# Substitutions in a minibinder against a Pseudoalteromonas DUF3293 protein

The starting design was a helical minibinder of 65 residues, modelled against a DUF3293 domain-containing protein from Pseudoalteromonas. All structures and binding outcomes described here were computed, and none was measured.

Target sequence (possibly one domain of the protein): MVSEQLWETYQQVYFQPCDLRNSYLPRNVGQNFVRSGAIISIWNPRGQICTQRKNRLFAQKAIYRLKCQGWRYSFLWGGDKHMHYKELSVFVFCPLHSAVRLAKQNQQLAFYFIDKAGALWLINTNANEHKQRVCKLAKYRVVNMGIKKANLAVSKPL

Starting design: MVDFYSLYAYLMLNNPKMVAEADELFDEVMRGGGSLSPEEEERILRRFLRLDPGLEEYYRRFRRR

The binder's first helix lay across a largely hydrophobic surface. Its Y5 rested on target W43, W77 and K86, A9 on L20 and W77, M12 on R56 and A59, and L13 on L20 and F75. Binder Y8 contacted target W43 and Q52 and hydrogen-bonded to the Q52 backbone, while D3, just ahead of the helix, formed a salt bridge with target K86.

The binder's second helix faced a polar target helix, placing V19 against R56 and F26 against Q52. Binder D23 touched target R53 and formed a salt bridge with R56. From the fourth helix, Y58 lay against target D19 and L20 and hydrogen-bonded to the D19 backbone.

## 1. Y10K

Y10K was predicted to be damaging relative to the starting design. Binder Y10, in the first helix, had only grazed target L20, yet the flexible, positively charged lysine left the candidate without a reliable pose. So marginal a contact did not explain the loss.

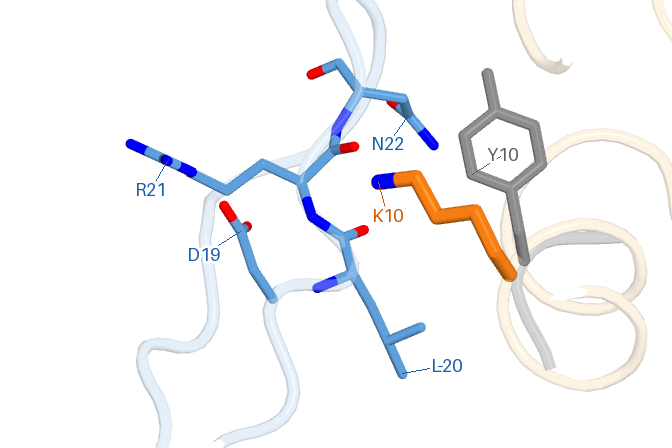
Y10K laid onto the earlier pose near target D19, L20, R21 and N22, with the old side chain in gray, the new one in orange and target residues in blue. Only one of the repeated predictions is pictured each time, with dashes for its possible hydrogen bonds; only those that persist from model to model count as bonds in the text.

## 2. Y10E

Y10E was also predicted to be damaging. Glutamate put a negative charge where the tyrosine had brushed target L20, and again no dependable pose emerged. Since both charges fared poorly, the likelier cause was loss of the tyrosine, which may have supported the binder's own fold.

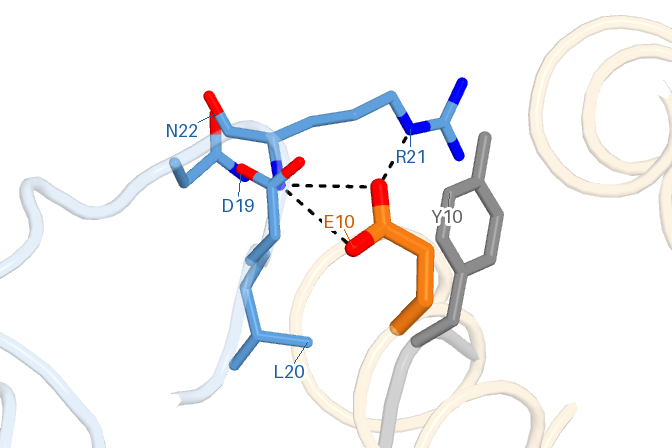
Y10E beside target D19, L20, R21 and N22.

## 3. Y10F/R64W

The prediction for Y10F/R64W was a damaging effect. The tyrosine near target L20 lost only its hydroxyl, while R64, which skimmed target G146 from the fourth helix, became a bulky tryptophan. The complex could not be modelled with confidence. Either substitution might have been responsible, though no candidate lacking Y10 had matched the start.

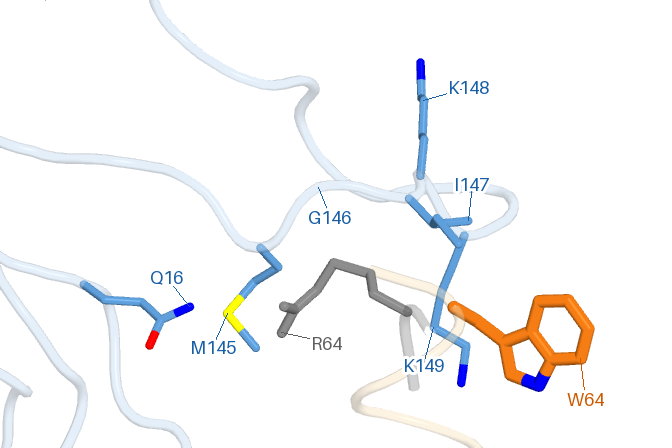
R64W laid onto the earlier pose near target Q16, M145, G146, I147, K148 and K149.

## 4. L13W/N14F

L13W/N14F was predicted to be damaging, and the starting design remained the best design so far. Binder L13 had nestled against target L20 and F75, with N14 at the edge of L20. With large aromatics at both positions, the binder had no clear placement. Crowding was a plausible cause, but the two effects could not be separated.

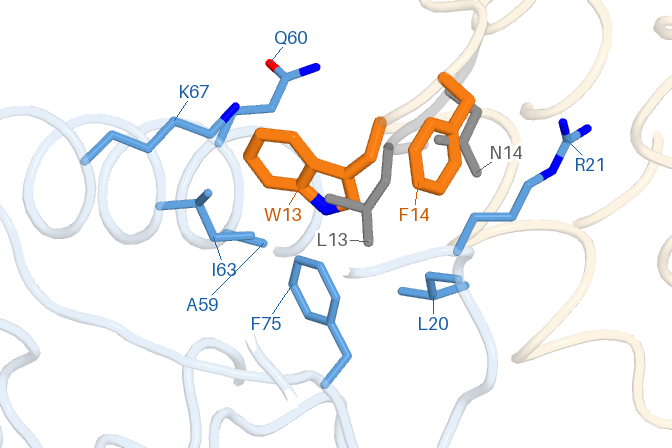
L13W/N14F with target L20, R21, A59, Q60, I63, K67 and F75.

## 5. M30Q

M30Q was predicted to be strongly advantageous and was carried forward in the best design so far. Neither methionine nor glutamine at this second-helix position made a lasting target contact. Elsewhere, a hydrogen bond from binder D27 to the target Q52 backbone replaced the one from Y8, while Y8 gained packing on target R56 and M12 on target L88. The benefit was presumably indirect, with the more polar residue perhaps changing how the helix settled.

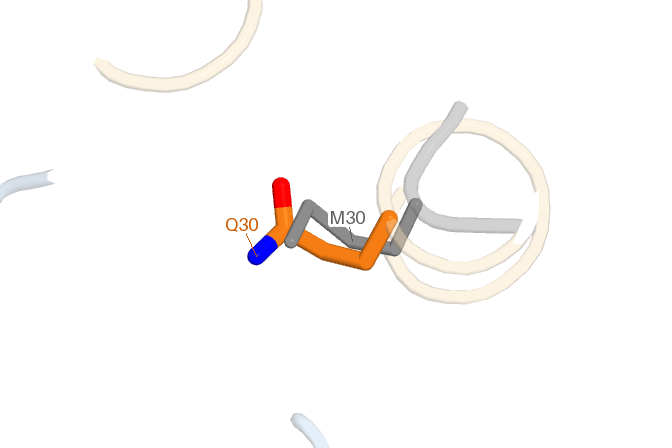
M30Q, with no target residue near enough to be drawn.

## 6. A9L/Y59H

Added to M30Q, A9L/Y59H was predicted to be advantageous, and both substitutions were retained in the best design so far. Binder A9 had touched target L20 and W77, whereas the longer leucine reached C18, W77 and L88. Position 59, in the fourth helix, made no persistent target contact before or after.

The pose shifted, bringing binder M12 onto target Q60 and L13 onto target L25. The D3 salt bridge to K86 was lost, as was the packing of Y8 on W43 and M12 on L88. Fuller occupation of a hydrophobic patch by leucine was a reasonable explanation, although neither substitution was tested alone.

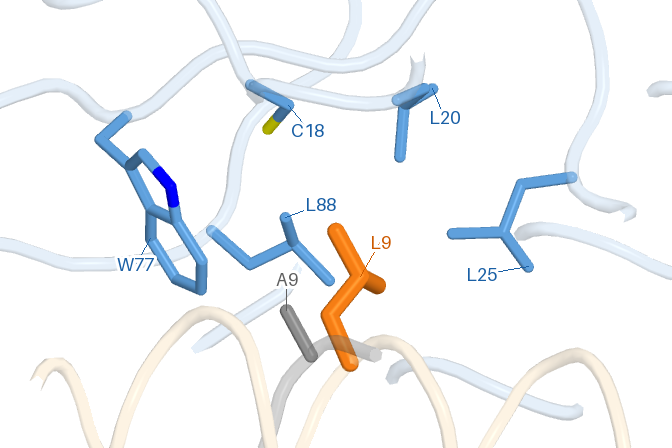
A9L among target C18, L20, L25, W77 and L88.

## 7. A20D

A20D was predicted to be damaging compared with the best design so far. The second-helix alanine had scarcely reached target R56, whereas aspartate formed salt bridges with R53 and R56. The binder also moved, restoring the contacts of its D3 with target K86 and Y8 with W43, but taking M12 off Q60. The new charge pairing apparently did not compensate for the altered seating.

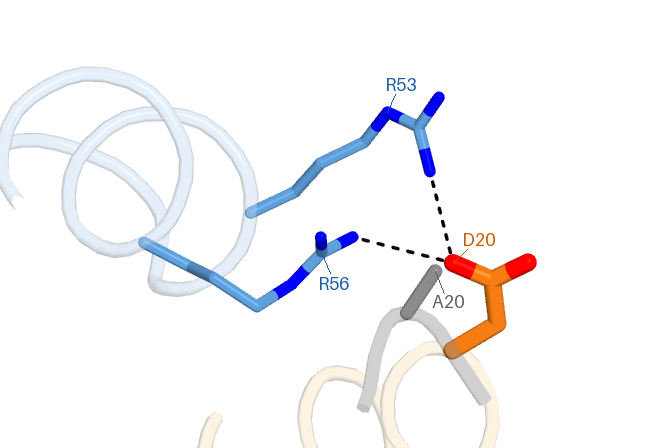
A20D facing target R53 and R56.

## 8. A20D/Y58F

A damaging effect was predicted for A20D/Y58F. Binder D20 again paired with target R56. Binder Y58 had contacted target N22 and hydrogen-bonded to the D19 backbone, while phenylalanine, lacking the hydroxyl, lay on target L20 instead. The shifted pose regained the same D3 and Y8 contacts, and binder M12 left both A59 and Q60. The resemblance to candidate 7 suggested that A20D could account for the decline.

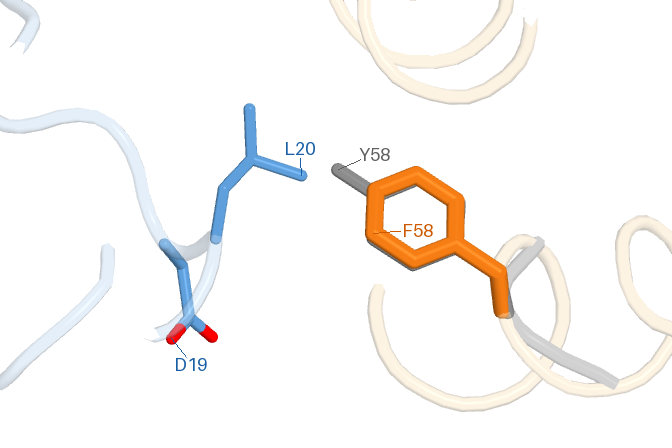
Y58F near target D19 and L20, with the old binder laid onto the new pose.

## 9. D27E

D27E was predicted to be tolerated, bringing no clear gain, and was not kept. Like aspartate, the longer glutamate lay against target Q52 and hydrogen-bonded to its backbone. Binder Y8 gained a hydrogen bond to Q52, while Y5 lost contact with target W43. This second-helix site seemed to have room for either acid.

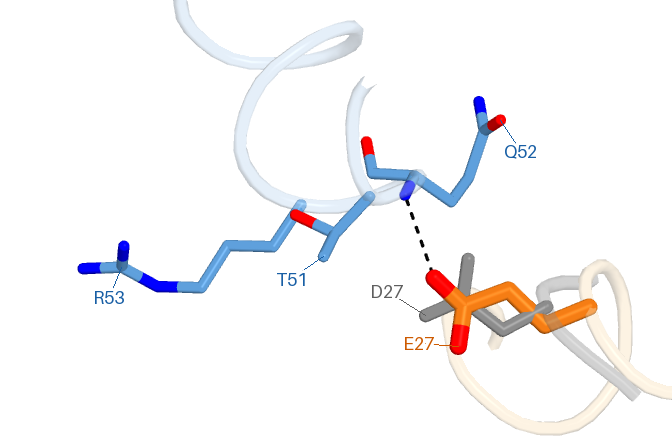
D27E next to target T51, Q52 and R53.

## 10. R64A

The modelled effect of R64A was neutral, leaving the best design so far unchanged. In this background, neither arginine nor alanine at binder position 64 engaged the target consistently. The long, charged side chain therefore appeared dispensable.

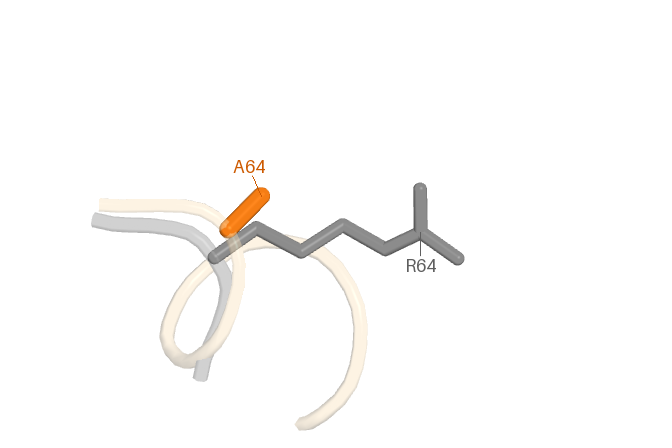
R64A, with no target residue within drawing range.

## 11. Y5L

Y5L was predicted to be severely damaging. Binder Y5 had spanned target W43, W77 and K86, and with leucine there the binder found no convincing pose. A broad aromatic ring can pack against both tryptophan rings and a lysine's aliphatic stem, a role the smaller, branched leucine probably could not fill.

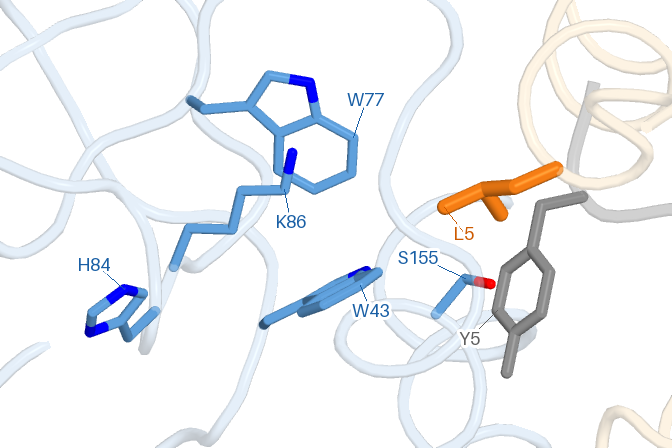
Y5L with target W43, W77, H84, K86 and S155.

## 12. V19A

V19A was tolerated in the prediction but was not carried forward. Valine in the binder's second helix had leaned on target R56, which the shorter alanine hardly reached. This contact seemed secondary, perhaps because binder Y8, M12 and D23 also held that arginine.

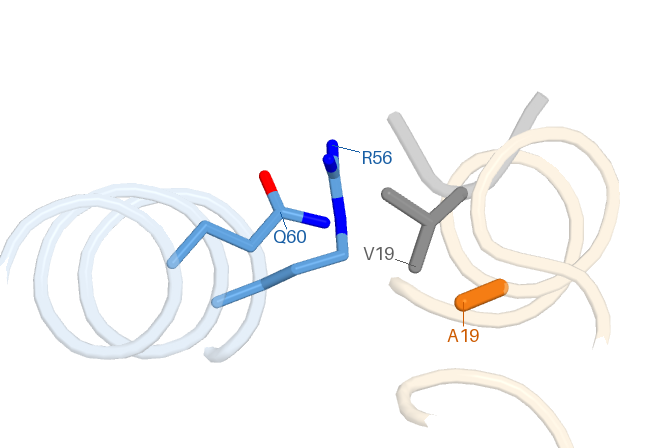
V19A opposite target R56 and Q60.

## 13. A20D/R64A

Together, A20D/R64A were predicted to be damaging. Binder D20 formed its salt bridge with target R56, and position 64 stayed out of steady contact. The pose moved again, recovering the D3 contact with K86 and the Y8 contact with W43, but separating Y8 from R56 and M12 from A59 and Q60. R64A alone had been neutral, which pointed to A20D. Every candidate carrying that aspartate had displaced binder M12 from target Q60.

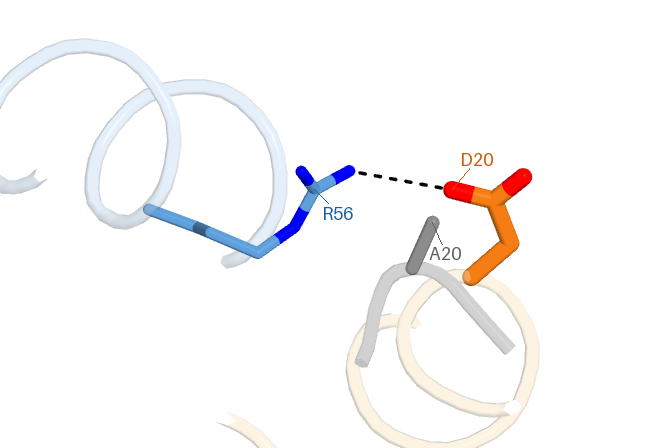
A20D beside target R56.

## 14. F26N

The prediction for F26N was heavily damaging. In the best design so far, F26 extended from the second helix onto target W43 and Q52. With a small, polar asparagine, no trustworthy pose was obtained, probably because the ring had been needed to cover the tryptophan and the neighbouring glutamine.

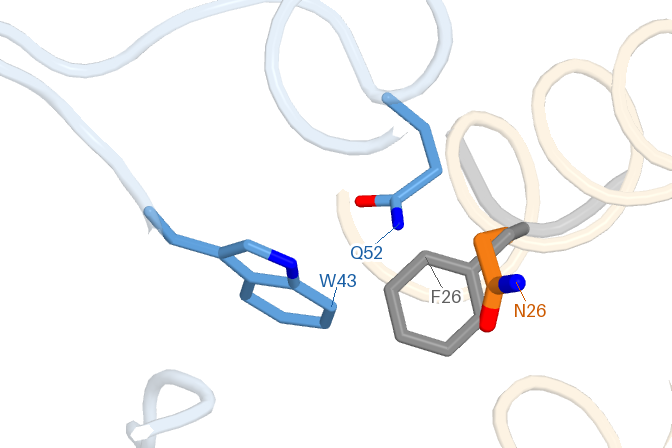
F26N laid onto the earlier pose by target W43 and Q52.

## 15. Y58F/R63E

Y58F/R63E was predicted to be tolerated, without improvement, and neither substitution was kept. Binder position 58 gave up its hydrogen bond to the target D19 backbone and its packing on N22, keeping only glancing contact with D19 and R21. The charge reversal at binder position 63 involved no regular target contact. The hydrogen bond thus seemed inessential, consistent with A20D driving the decline in candidate 8.

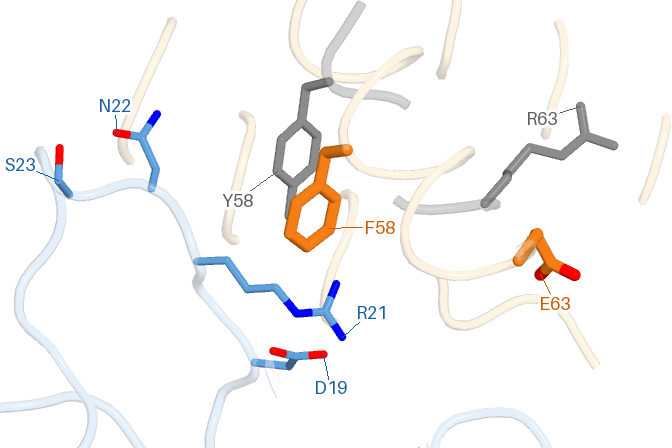
Y58F/R63E near target D19, R21, N22 and S23.

## 16. Y8L/D23E

Y8L/D23E was predicted to be severely damaging. Binder Y8 had lain against target Q52 and R56, while D23 contacted Q52, R53 and R56 and formed a salt bridge with the last. Removing the ring and lengthening the acid left the binding mode uncertain. Either change could have disturbed this closely shared site.

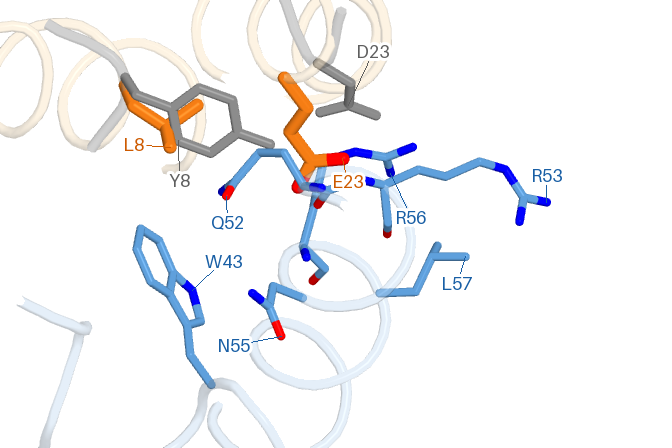
Y8L/D23E laid onto the earlier pose with target W43, Q52, R53, N55, R56 and L57.

## 17. Y8F/D23E

For Y8F/D23E, too, the predicted damage was large. Phenylalanine preserved the ring that had faced target Q52 and R56, yet no reliable pose resulted. Suspicion fell on the shared D23E, whose extra methylene may have misplaced the carboxylate relative to R56. However, both candidates also removed the binder's Y8 hydroxyl, so the cause remained unresolved.

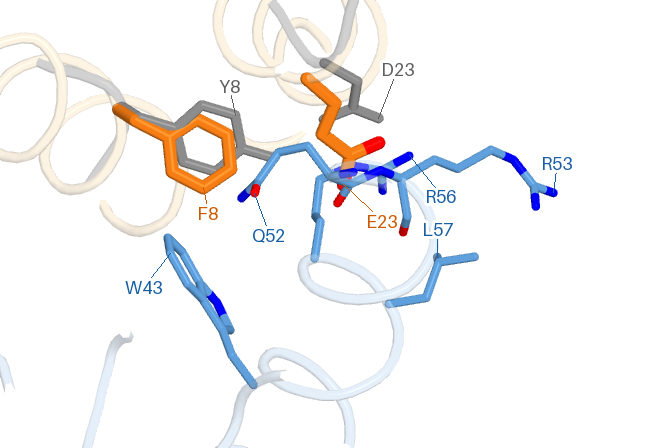
Y8F/D23E laid onto the earlier pose with target W43, Q52, R53, R56 and L57.

## 18. S6T/F62M

S6T/F62M left predicted binding essentially unchanged and was not adopted. In the binder's first helix, serine had brushed target W77, and threonine lightly touched both W77 and D19. In the fourth helix, F62 had rested on target D19, which methionine only grazed. Both positions appeared peripheral enough to accept these changes.

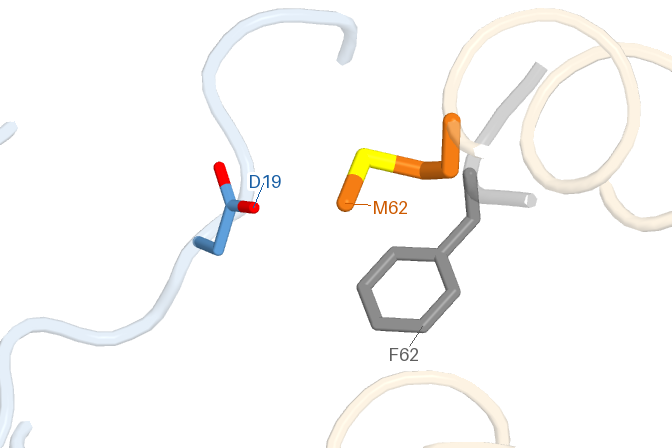
F62M beside target D19.

## The final design

The best design overall was candidate 6, carrying A9L/M30Q/Y59H. It was predicted to be far better than the start, with a confidently modelled interface.

Final design: MVDFYSLYLYLMLNNPKMVAEADELFDEVQRGGGSLSPEEEERILRRFLRLDPGLEEYHRRFRRR

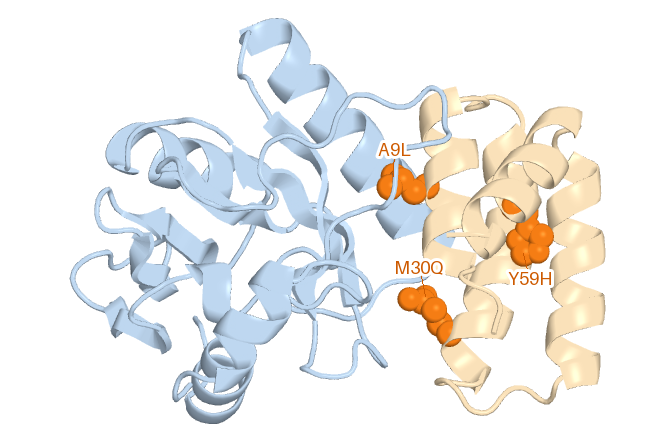
The whole final complex, with the target in pale blue, the binder in pale orange and side chains that differ from the start as orange spheres.

## What the target wants from a binder

The predictions favored aromatic side chains at binder positions 5 and 26, with tyrosine over target W43, W77 and K86 and phenylalanine over W43 and Q52. Smaller replacements at either position were very costly. Along the first helix, the preferred design used aliphatic side chains: L9 against target C18, W77 and L88, M12 against R56, A59 and Q60, and L13 against L25 and F75.

Around target Q52 and R56, the predictions favored keeping binder Y8 and D23, although these were only changed together. Either aspartate or glutamate served at position 27 to bond with the Q52 backbone. Glutamine was strongly preferred to methionine at position 30, despite making no steady target contact. Positions 6, 19, 58 and 62 to 64 accepted some changes without predicted gain.

The predictions argued against charged replacements for binder Y10, the pairing of large aromatics at positions 13 and 14, and aspartate at position 20. That aspartate complemented the target's arginines, but its salt bridges came each time with a shifted pose and a poorer predicted outcome.